# A nanobody against a putative peroxiredoxin from Sphingobium, mutation by mutation

The target is a putative peroxiredoxin from Sphingobium; the sequence may be one domain of it. The binder is a nanobody, and residues are numbered sequentially along each chain.

Target sequence: MRDLRIIVTTGDAERLRGALVLACAQAALGGQASIFLQLDAVGLLQPSTQAPRDDAHRAAGLPTLATLVEEAVALGVTLTACQSGLALYRLSVGELPDGVEVGGPVSFLQATHDQARLILA

Starting nanobody sequence: QVQLQESGGGLVQAGGSLRLSCKASGIILRNFLTTWYRQAPGKERELVALIILGDNTRTVDSVKGRFTISRDNVQNTVYLEMNNLKPEDTAVYYCNARDLDTMLDYWGQGTQVTVSS

Predicted starting complex, target first:
């Protein structure tokens, strides 16, 4: 199964939800999945009580953004926050959800094999 | 109608063992992501272990080596084997089954685990 590598760059929580759903599905099928959060996407990892539309997802019987992050990490999805995004939001590593790694575009591309599926969400 | 029924909770001394069961009707657990969560009084619910399609399992670091999740496809039941229990493991344990095609899920009512010091 080819590696699934997803880049999320916007602060739109719905794009990160979509990326997480696909990454969780890939991991559940026994594949490797990675999400690289850049720019405003790193802001979605801030400690907060809710993401936009969490109430709508919950009312429909669907997971919240925080639940998706927790499940993705537990499933072995690699979540990496870009250091420039941490600087942009003045976030420390300790403020990130458990299991989220810190990295940059060079290390992300070095880990991206020619056979990998690379998706910009 | 889908039902998840947890059982096997109870009172146990520290260092003891319990096996929790989550029996399903109305769905086939092999086709679902099945997760055990726990919630201690005054704390947030937390993920403990999960079993995915194809029998791969994951456990969180705090219970790694002590808890094992498994599935019996004939009985349509997911188990949580809990060994070397600690007072910190005291919580209500919930079974969740999530359909990864729809992301919809089902919850059991929970079973209490109490570990005395």
């Amino acid at each position: 199964m080819r590696d699934l590598r997803i880049i999320v760059t916007t602060g739109d929580a719905e794009r990160l939800r979509g990326a997480l759903v696909l990454a969780c599905a890939q991991a559940a099928l026994g594949g490797q999945a990675s999400i690289f959060l850049q720019l405003d996407a790193v802001g979605l990892l801030q400690p907060s009580t809710q993401a936009p539309r969490d109430d709508a997802h919950r009312a429909a019987g669907l997971p919240t953004l925080a639940t998706l992050v927790e499940e993705a990490v537990a499933l072995g999805v690699t979540l990496t926050a870009c250091q420039s995004g941490l600087a942009l939001y003045r976030l420390s590593v300790g403020e990130l959800p458990d299991g989220v790694e810190v990295g940059g575009p060079v290390s992300f591309l070095q880990a991206t094999h020619d056979q990998a599926r690379l998706i910009l969400a | 109608q889908v039902q998840l029924q947890e059982s096997g909770g109870g009172l146990v001394q520290a260092g003891g063992s319990l096996r929790l069961s989550c029996k399903a009707s109305g769905i086939i657990l092999r086709n679902f992501l099945t997760t055990w969560y726990r919630q201690a009084p005054g704390k947030e619910r937390e993920l403990v272990a999960l079993i995915i399609l194809g029998d791969n399992t994951r456990t969180v670091d705090s219970v790694k080596g002590r808890f094992t999740i498994s599935r019996d496809n004939v009985q349509n039941t997911v188990y949580l084997e809990m060994n070397n229990l600690k007072p910190e493991d005291t919580a209500v344990y919930y079974c969740n089954a999530r359909d990864l095609d729809t992301m919809l899920d089902y919850w059991g009512q929970g079973t209490q685990v109490t570990v005395s010091s």

Every structure and every binding outcome described here comes from a structure prediction model; none was measured in an assay.

## Leucine 50 to methionine, isoleucine 52 to tryptophan

The starting design was the first parent sequence, and this variant changed two CDR2 residues: leucine 50 to methionine and isoleucine 52 to tryptophan. Predicted binding was improved, so both mutations were carried forward. Leu50 had rested against target residues Ala74 and Leu75, and Met50 added Glu71. Ile52 had touched only the target's Ala28, while Trp52 also reached Leu75. The larger nonpolar surface probably suited this greasy helical patch, though the pair can't be split into separate contributions.

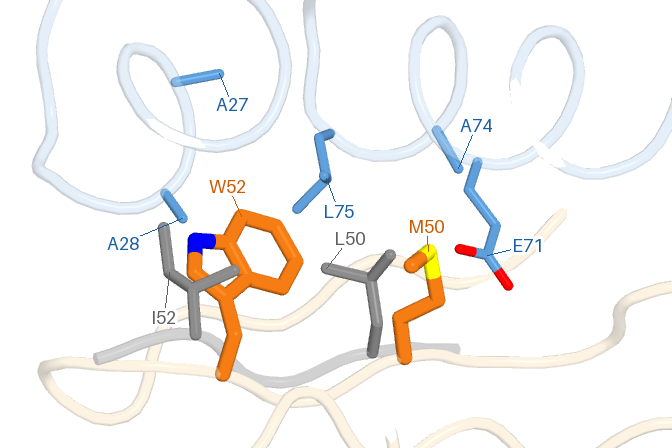
Close-up of leucine 50 to methionine and isoleucine 52 to tryptophan, with old side chains in gray, new ones in orange, and target residues Ala27, Ala28, Glu71, Ala74 and Leu75 in blue. Each close-up shows one of several predicted models, with close polar atoms joined by dashes; the text follows the consensus of the predictions, so the two can differ.

## Methionine 50 to leucine

The next variant took position 50 in CDR2 back to leucine while keeping Trp52. Predicted binding was essentially unchanged, and the parent sequence stayed as it was. Met50 had touched Glu71, Ala74 and Leu75 on the target; Leu50 kept only Ala74. Both side chains are nonpolar and similar in size, which may be why the lost contacts cost so little.

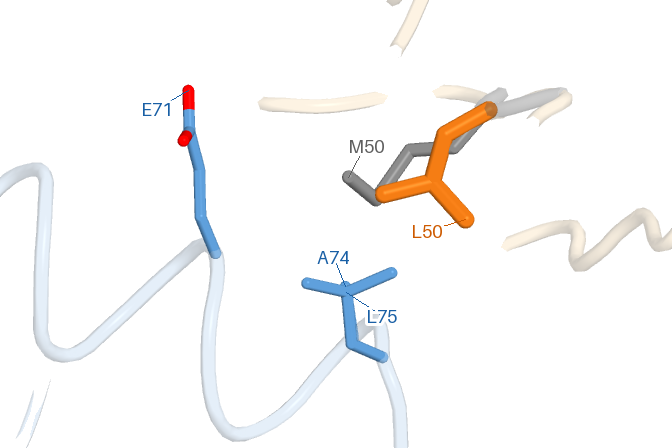
Close-up of methionine 50 to leucine, with target residues Glu71, Ala74 and Leu75.

## Leucine 33 to isoleucine, aspartate 105 to phenylalanine

Here one mutation fell in CDR1, leucine 33 to isoleucine, and the other in CDR3, aspartate 105 to phenylalanine. Predicted binding was reduced, and neither was kept. Ile33 still lay against the target's Leu75, as Leu33 had. At 105, the backbone-to-backbone hydrogen bond with the target's Gly61 survived, and the new ring gained contact with Pro63, Thr67 and Glu71. Those extra contacts brought no predicted benefit. The contacts don't explain the loss, and either mutation could be responsible.

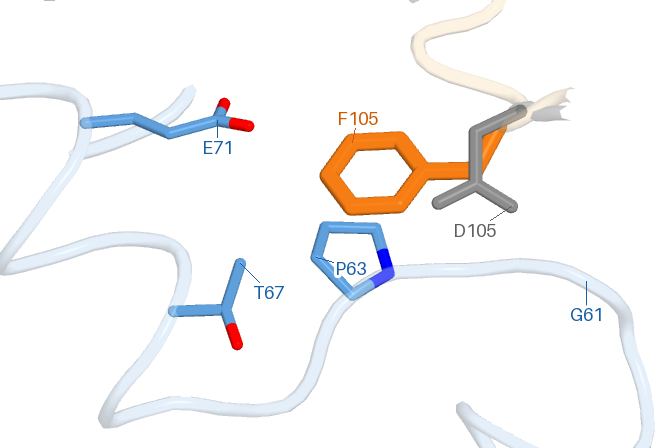
Close-up of aspartate 105 to phenylalanine, with target residues Gly61, Pro63, Thr67 and Glu71.

## Methionine 50 to leucine, tryptophan 52 to alanine

This variant returned to CDR2, combining methionine 50 to leucine with tryptophan 52 to alanine. Predicted binding was reduced, so the parent sequence was retained. Leu50 held on to Ala74 and Leu75 of the target but not Glu71. Ala52 kept Ala28 and lost Leu75, and Asp105 no longer formed its backbone hydrogen bond with Gly61. Because methionine 50 to leucine had made no difference alone, the loss of the large tryptophan side chain is the likelier cause.

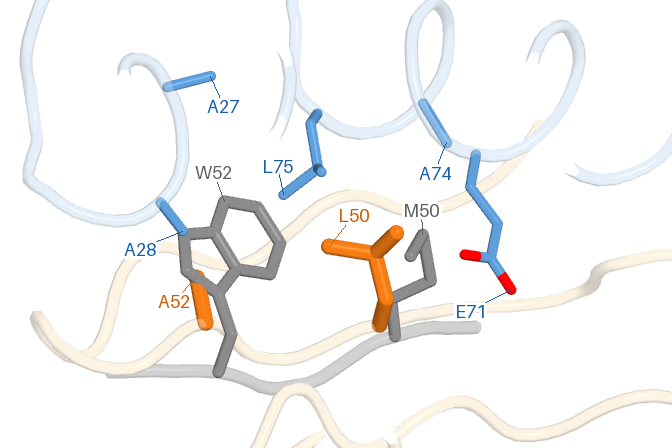
Close-up of methionine 50 to leucine and tryptophan 52 to alanine, with target residues Ala27, Ala28, Glu71, Ala74 and Leu75.

## Leucine 100 to phenylalanine

A single CDR3 mutation followed: leucine 100 to phenylalanine. Predicted binding was reduced, and the mutation was dropped. Leu100 had only grazed the target's Ala28, whereas Phe100 pressed against both Ala28 and Leu75. More contact did not mean a better prediction; the ring may simply have been too bulky for the space available.

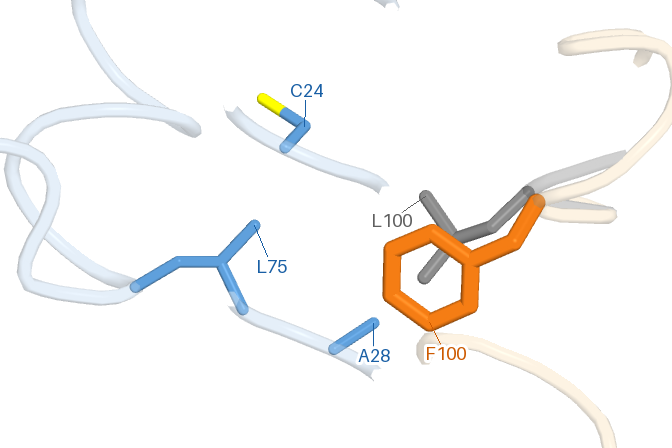
Close-up of leucine 100 to phenylalanine, with target residues Cys24, Ala28 and Leu75.

## Leucine 100 to arginine, aspartate 105 to methionine

Two CDR3 positions changed together, leucine 100 to arginine and aspartate 105 to methionine. Predicted binding was sharply reduced, and the parent sequence stood. The model could not place this variant reliably, so its new contacts can't be read. In the parent, Leu100 lay near the target's Ala28 and Asp105 made its backbone hydrogen bond with Gly61. A charged arginine beside a nonpolar alanine is a plausible problem, but the contribution of methionine 105 remains unknown.

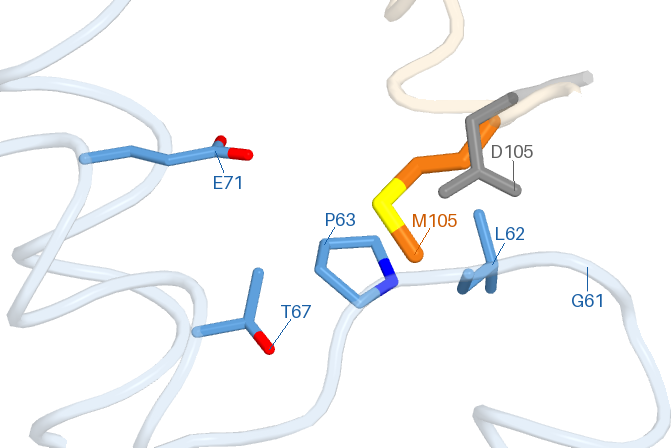
Close-up of aspartate 105 to methionine, with target residues Gly61, Leu62, Pro63, Thr67 and Glu71.

## Arginine 98 to lysine, leucine 100 to glycine

Both mutations were again in CDR3: arginine 98 to lysine and leucine 100 to glycine. Predicted binding fell sharply, and neither was adopted. Arg98 had formed a salt bridge with the target's Glu71 and rested against Pro63; Leu100 had skimmed Ala28. No trustworthy placement emerged for the variant. Lysine keeps the positive charge, so loss of charge can't be the reason, while glycine removes the nonpolar side chain at 100 altogether. The two effects can't be separated.

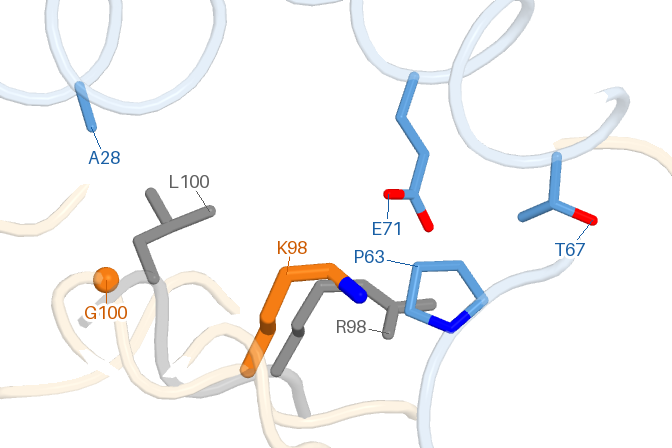
Close-up of arginine 98 to lysine and leucine 100 to glycine, with target residues Ala28, Pro63, Thr67 and Glu71.

## Leucine 33 to phenylalanine

In CDR1, leucine 33 was changed to phenylalanine, with nothing else altered. The result was a sharp reduction in predicted binding, and leucine was retained. Leu33 had sat against the target's Leu75; with Phe33 the model gave no dependable position for the interface. Since both residues are nonpolar, the greater bulk of phenylalanine is the likelier trouble.

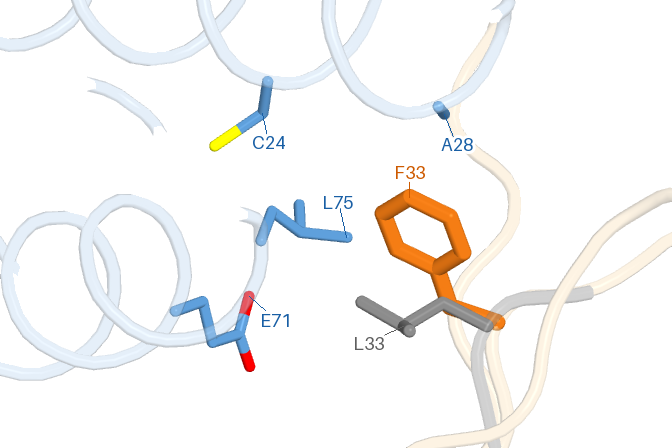
Close-up of leucine 33 to phenylalanine, with target residues Cys24, Ala28, Glu71 and Leu75.

## Leucine 53 to methionine

This variant carried one CDR2 mutation, leucine 53 to methionine. Predicted binding was improved, and Met53 entered the parent sequence. Oddly, the local contact became weaker: Leu53 had rested against the target's Ala28, and Met53 only brushed it. The contacts don't explain the gain.

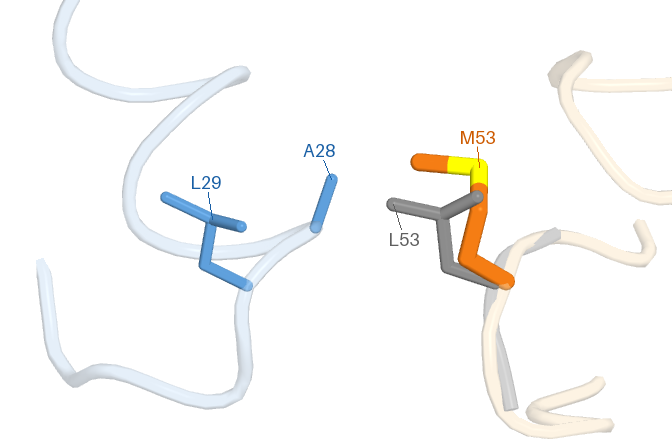
Close-up of leucine 53 to methionine, with target residues Ala28 and Leu29.

## Leucine 33 to phenylalanine, leucine 104 to tyrosine

Phenylalanine 33 was tried again in CDR1, now with leucine 104 to tyrosine in CDR3. Predicted binding was sharply reduced, leaving the parent sequence in place. Leu104 had contacted Gly61 and Leu62 in a target loop, and Leu33 had contacted Leu75, but the variant's own contacts could not be modelled with confidence. Phenylalanine 33 had already been just as damaging alone, so this result says little about tyrosine 104.

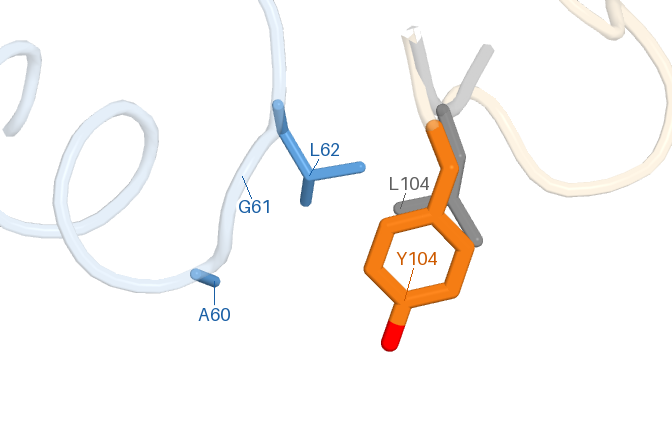
Close-up of leucine 104 to tyrosine, with target residues Ala60, Gly61 and Leu62.

## Leucine 100 to asparagine

Leucine 100 in CDR3 was next replaced by asparagine, on its own. Predicted binding was sharply reduced, and the mutation was not kept. The leucine had made only light contact with the target's Ala28, and the asparagine variant had no reliable modelled placement. Asparagine is close to leucine in size but polar, which suggests that this spot beside a nonpolar helix disfavors polarity.

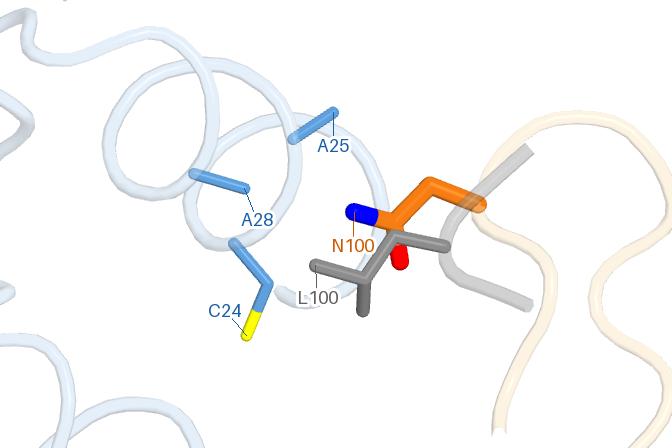
Close-up of leucine 100 to asparagine, with target residues Cys24, Ala25 and Ala28.

## Tryptophan 52 to leucine, arginine 98 to lysine

This variant paired tryptophan 52 to leucine in CDR2 with arginine 98 to lysine in CDR3. Predicted binding dropped sharply, and both parent residues stayed. Trp52 had covered the target's Ala28 and Leu75, while Arg98 had bridged to Glu71 and touched Pro63. The replacements could not be positioned with confidence. Leucine offers less nonpolar surface than tryptophan, but lysine 98 may have done as much harm or more.

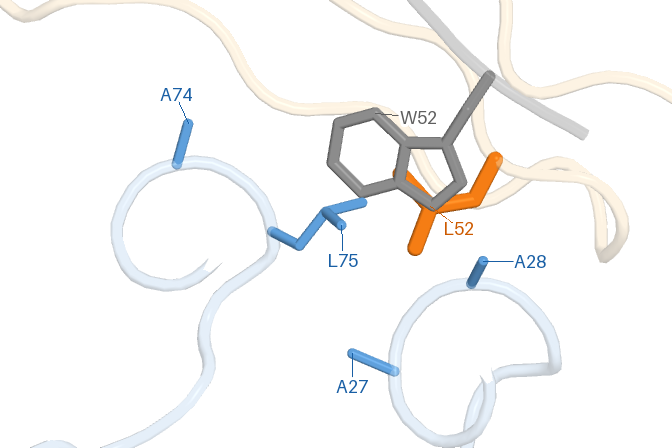
Close-up of tryptophan 52 to leucine, with target residues Ala27, Ala28, Ala74 and Leu75.

## Methionine 103 to lysine, aspartate 105 to tyrosine

Two CDR3 mutations came next, methionine 103 to lysine and aspartate 105 to tyrosine. Predicted binding was sharply reduced, and neither was carried forward. Met103 had nestled against the target's Val21 and Pro63, and Asp105 had kept its backbone hydrogen bond with Gly61; the variant's contacts were too uncertain to interpret. Putting a charged lysine where methionine met two nonpolar residues is a likely handicap, although tyrosine 105 could have contributed.

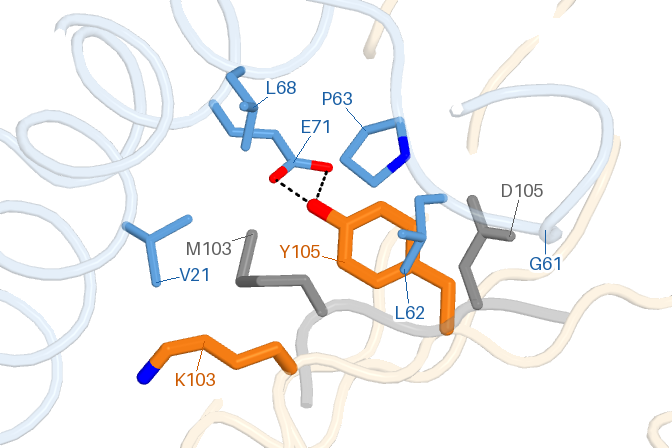
Close-up of methionine 103 to lysine and aspartate 105 to tyrosine, with target residues Val21, Gly61, Leu62, Pro63, Leu68 and Glu71.

## Aspartate 105 to glycine

Position 105 in CDR3 was then changed alone, from aspartate to glycine. Predicted binding was improved, and Gly105 joined the parent sequence. The backbone-to-backbone hydrogen bond with the target's Gly61 was present before and after. That bond needs no side chain, which may be why removing the aspartate's was tolerated; the contacts don't show why it helped.

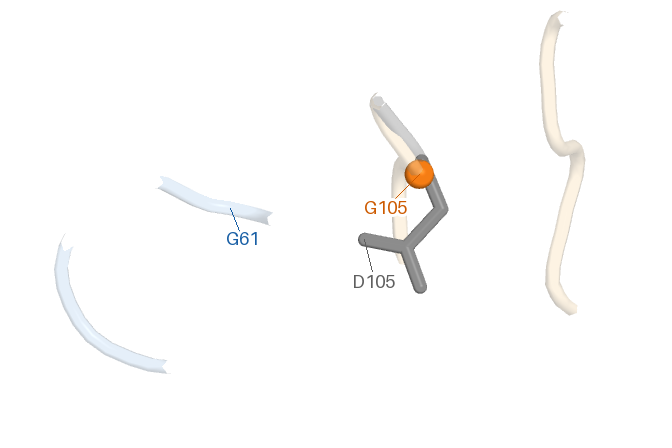
Close-up of aspartate 105 to glycine, with target residue Gly61.

## Arginine 58 to glycine, leucine 100 to tyrosine

This variant joined arginine 58 to glycine in CDR2 with leucine 100 to tyrosine in CDR3. Predicted binding was sharply reduced, and the parent sequence was unchanged. The Arg58 side chain had hydrogen-bonded to the backbone of the target's Val73 and Ala74 and lain against Ala74; Gly58 did little more than graze Ala74. Tyr100 contacted Ala28 more firmly than Leu100 had. Glycine cannot replace the arginine's side-chain interactions, a probable part of the loss, but tyrosine 100 can't be cleared.

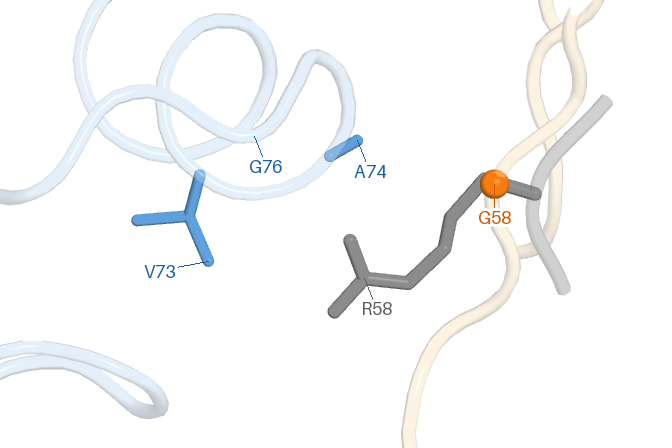
Close-up of arginine 58 to glycine, with target residues Val73, Ala74 and Gly76.

## Leucine 33 to alanine, leucine 104 to isoleucine

The last variant combined leucine 33 to alanine in CDR1 with leucine 104 to isoleucine in CDR3. Predicted binding was improved, and both mutations were kept. Ala33 lost the steady contact with the target's Leu75, and Ile104 kept Leu62 but not Gly61. Elsewhere, Tyr37 settled against Glu71, and Met53 and Leu100 against Ala28, while Trp52 left Ala28 and Arg58 lost a hydrogen bond to the backbone of Ala74. The smaller alanine may have let the surfaces settle closer, but the two mutations were never separated.

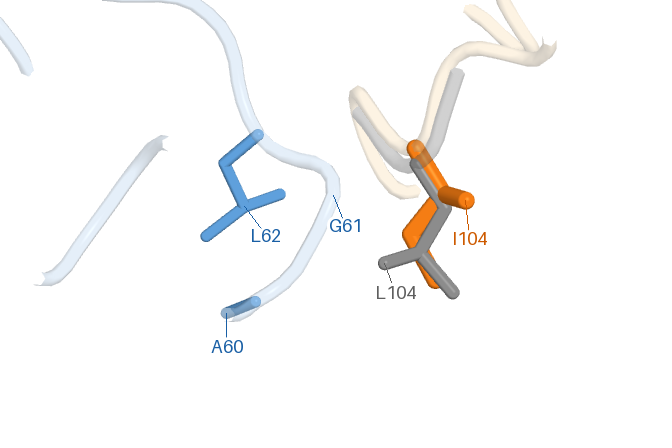
Close-up of leucine 104 to isoleucine, with target residues Ala60, Gly61 and Leu62.

## The final design

This last variant was the best of the run, with predicted binding greatly improved over the starting design. It carried Ala33, Met50, Trp52, Met53, Ile104 and Gly105.

Final nanobody sequence: QVQLQESGGGLVQAGGSLRLSCKASGIILRNFATTWYRQAPGKERELVAMIWMGDNTRTVDSVKGRFTISRDNVQNTVYLEMNNLKPEDTAVYYCNARDLDTMIGYWGQGTQVTVSS

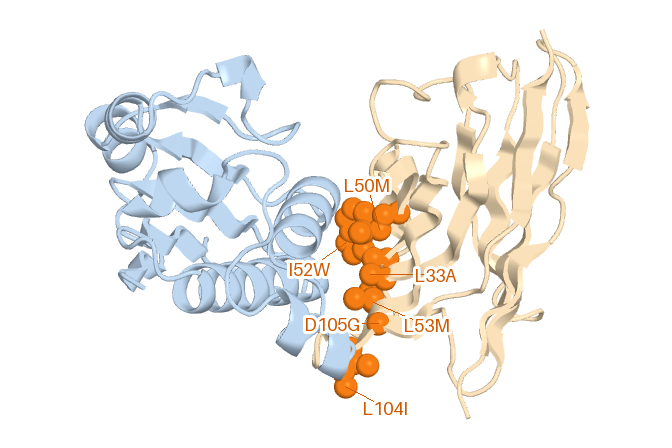
The whole final complex, with the target in pale blue, the binder in pale orange, and the side chains that differ from the start shown as orange spheres.

## What this target wants from a binder

The predictions favor a nonpolar surface against the target's helices, around Ala28, Ala74 and Leu75, with polar anchors at its edge. In CDR2, position 50 accepts methionine or leucine about equally. Position 52 seems to want tryptophan, since alanine and leucine both accompanied losses, though never alone. Methionine is favored at 53 for reasons the contacts don't reveal.

Position 100 is the most consistent: leucine outperformed everything tried there. Phenylalanine and asparagine were worse alone, and arginine, glycine and tyrosine were worse in company. The predictions therefore advise against both added bulk and polarity. At 33, phenylalanine is best avoided and alanine looks promising, though it was tested only alongside isoleucine 104.

Arg98, with its salt bridge to Glu71, is worth keeping: lysine appeared in two sharply reduced variants, each with a second mutation. Arg58 also looks useful beside Ala74, with the same caveat. Met103 suits nonpolar Val21 and Pro63, where a lysine is probably unwelcome. At 105, the backbone bond to Gly61 matters more than any side chain, and glycine is favored; the larger residues tried there all came with losses, but never alone.

Tyr37 and Arg45, which hydrogen-bond to Glu71 and Thr67, and Leu47, whose backbone bonds to Glu70, were never varied. They are sensible to preserve, but their importance is untested even in prediction. The broader lesson is that more contact did not reliably mean better predicted binding: fit and chemical match seemed to count for more.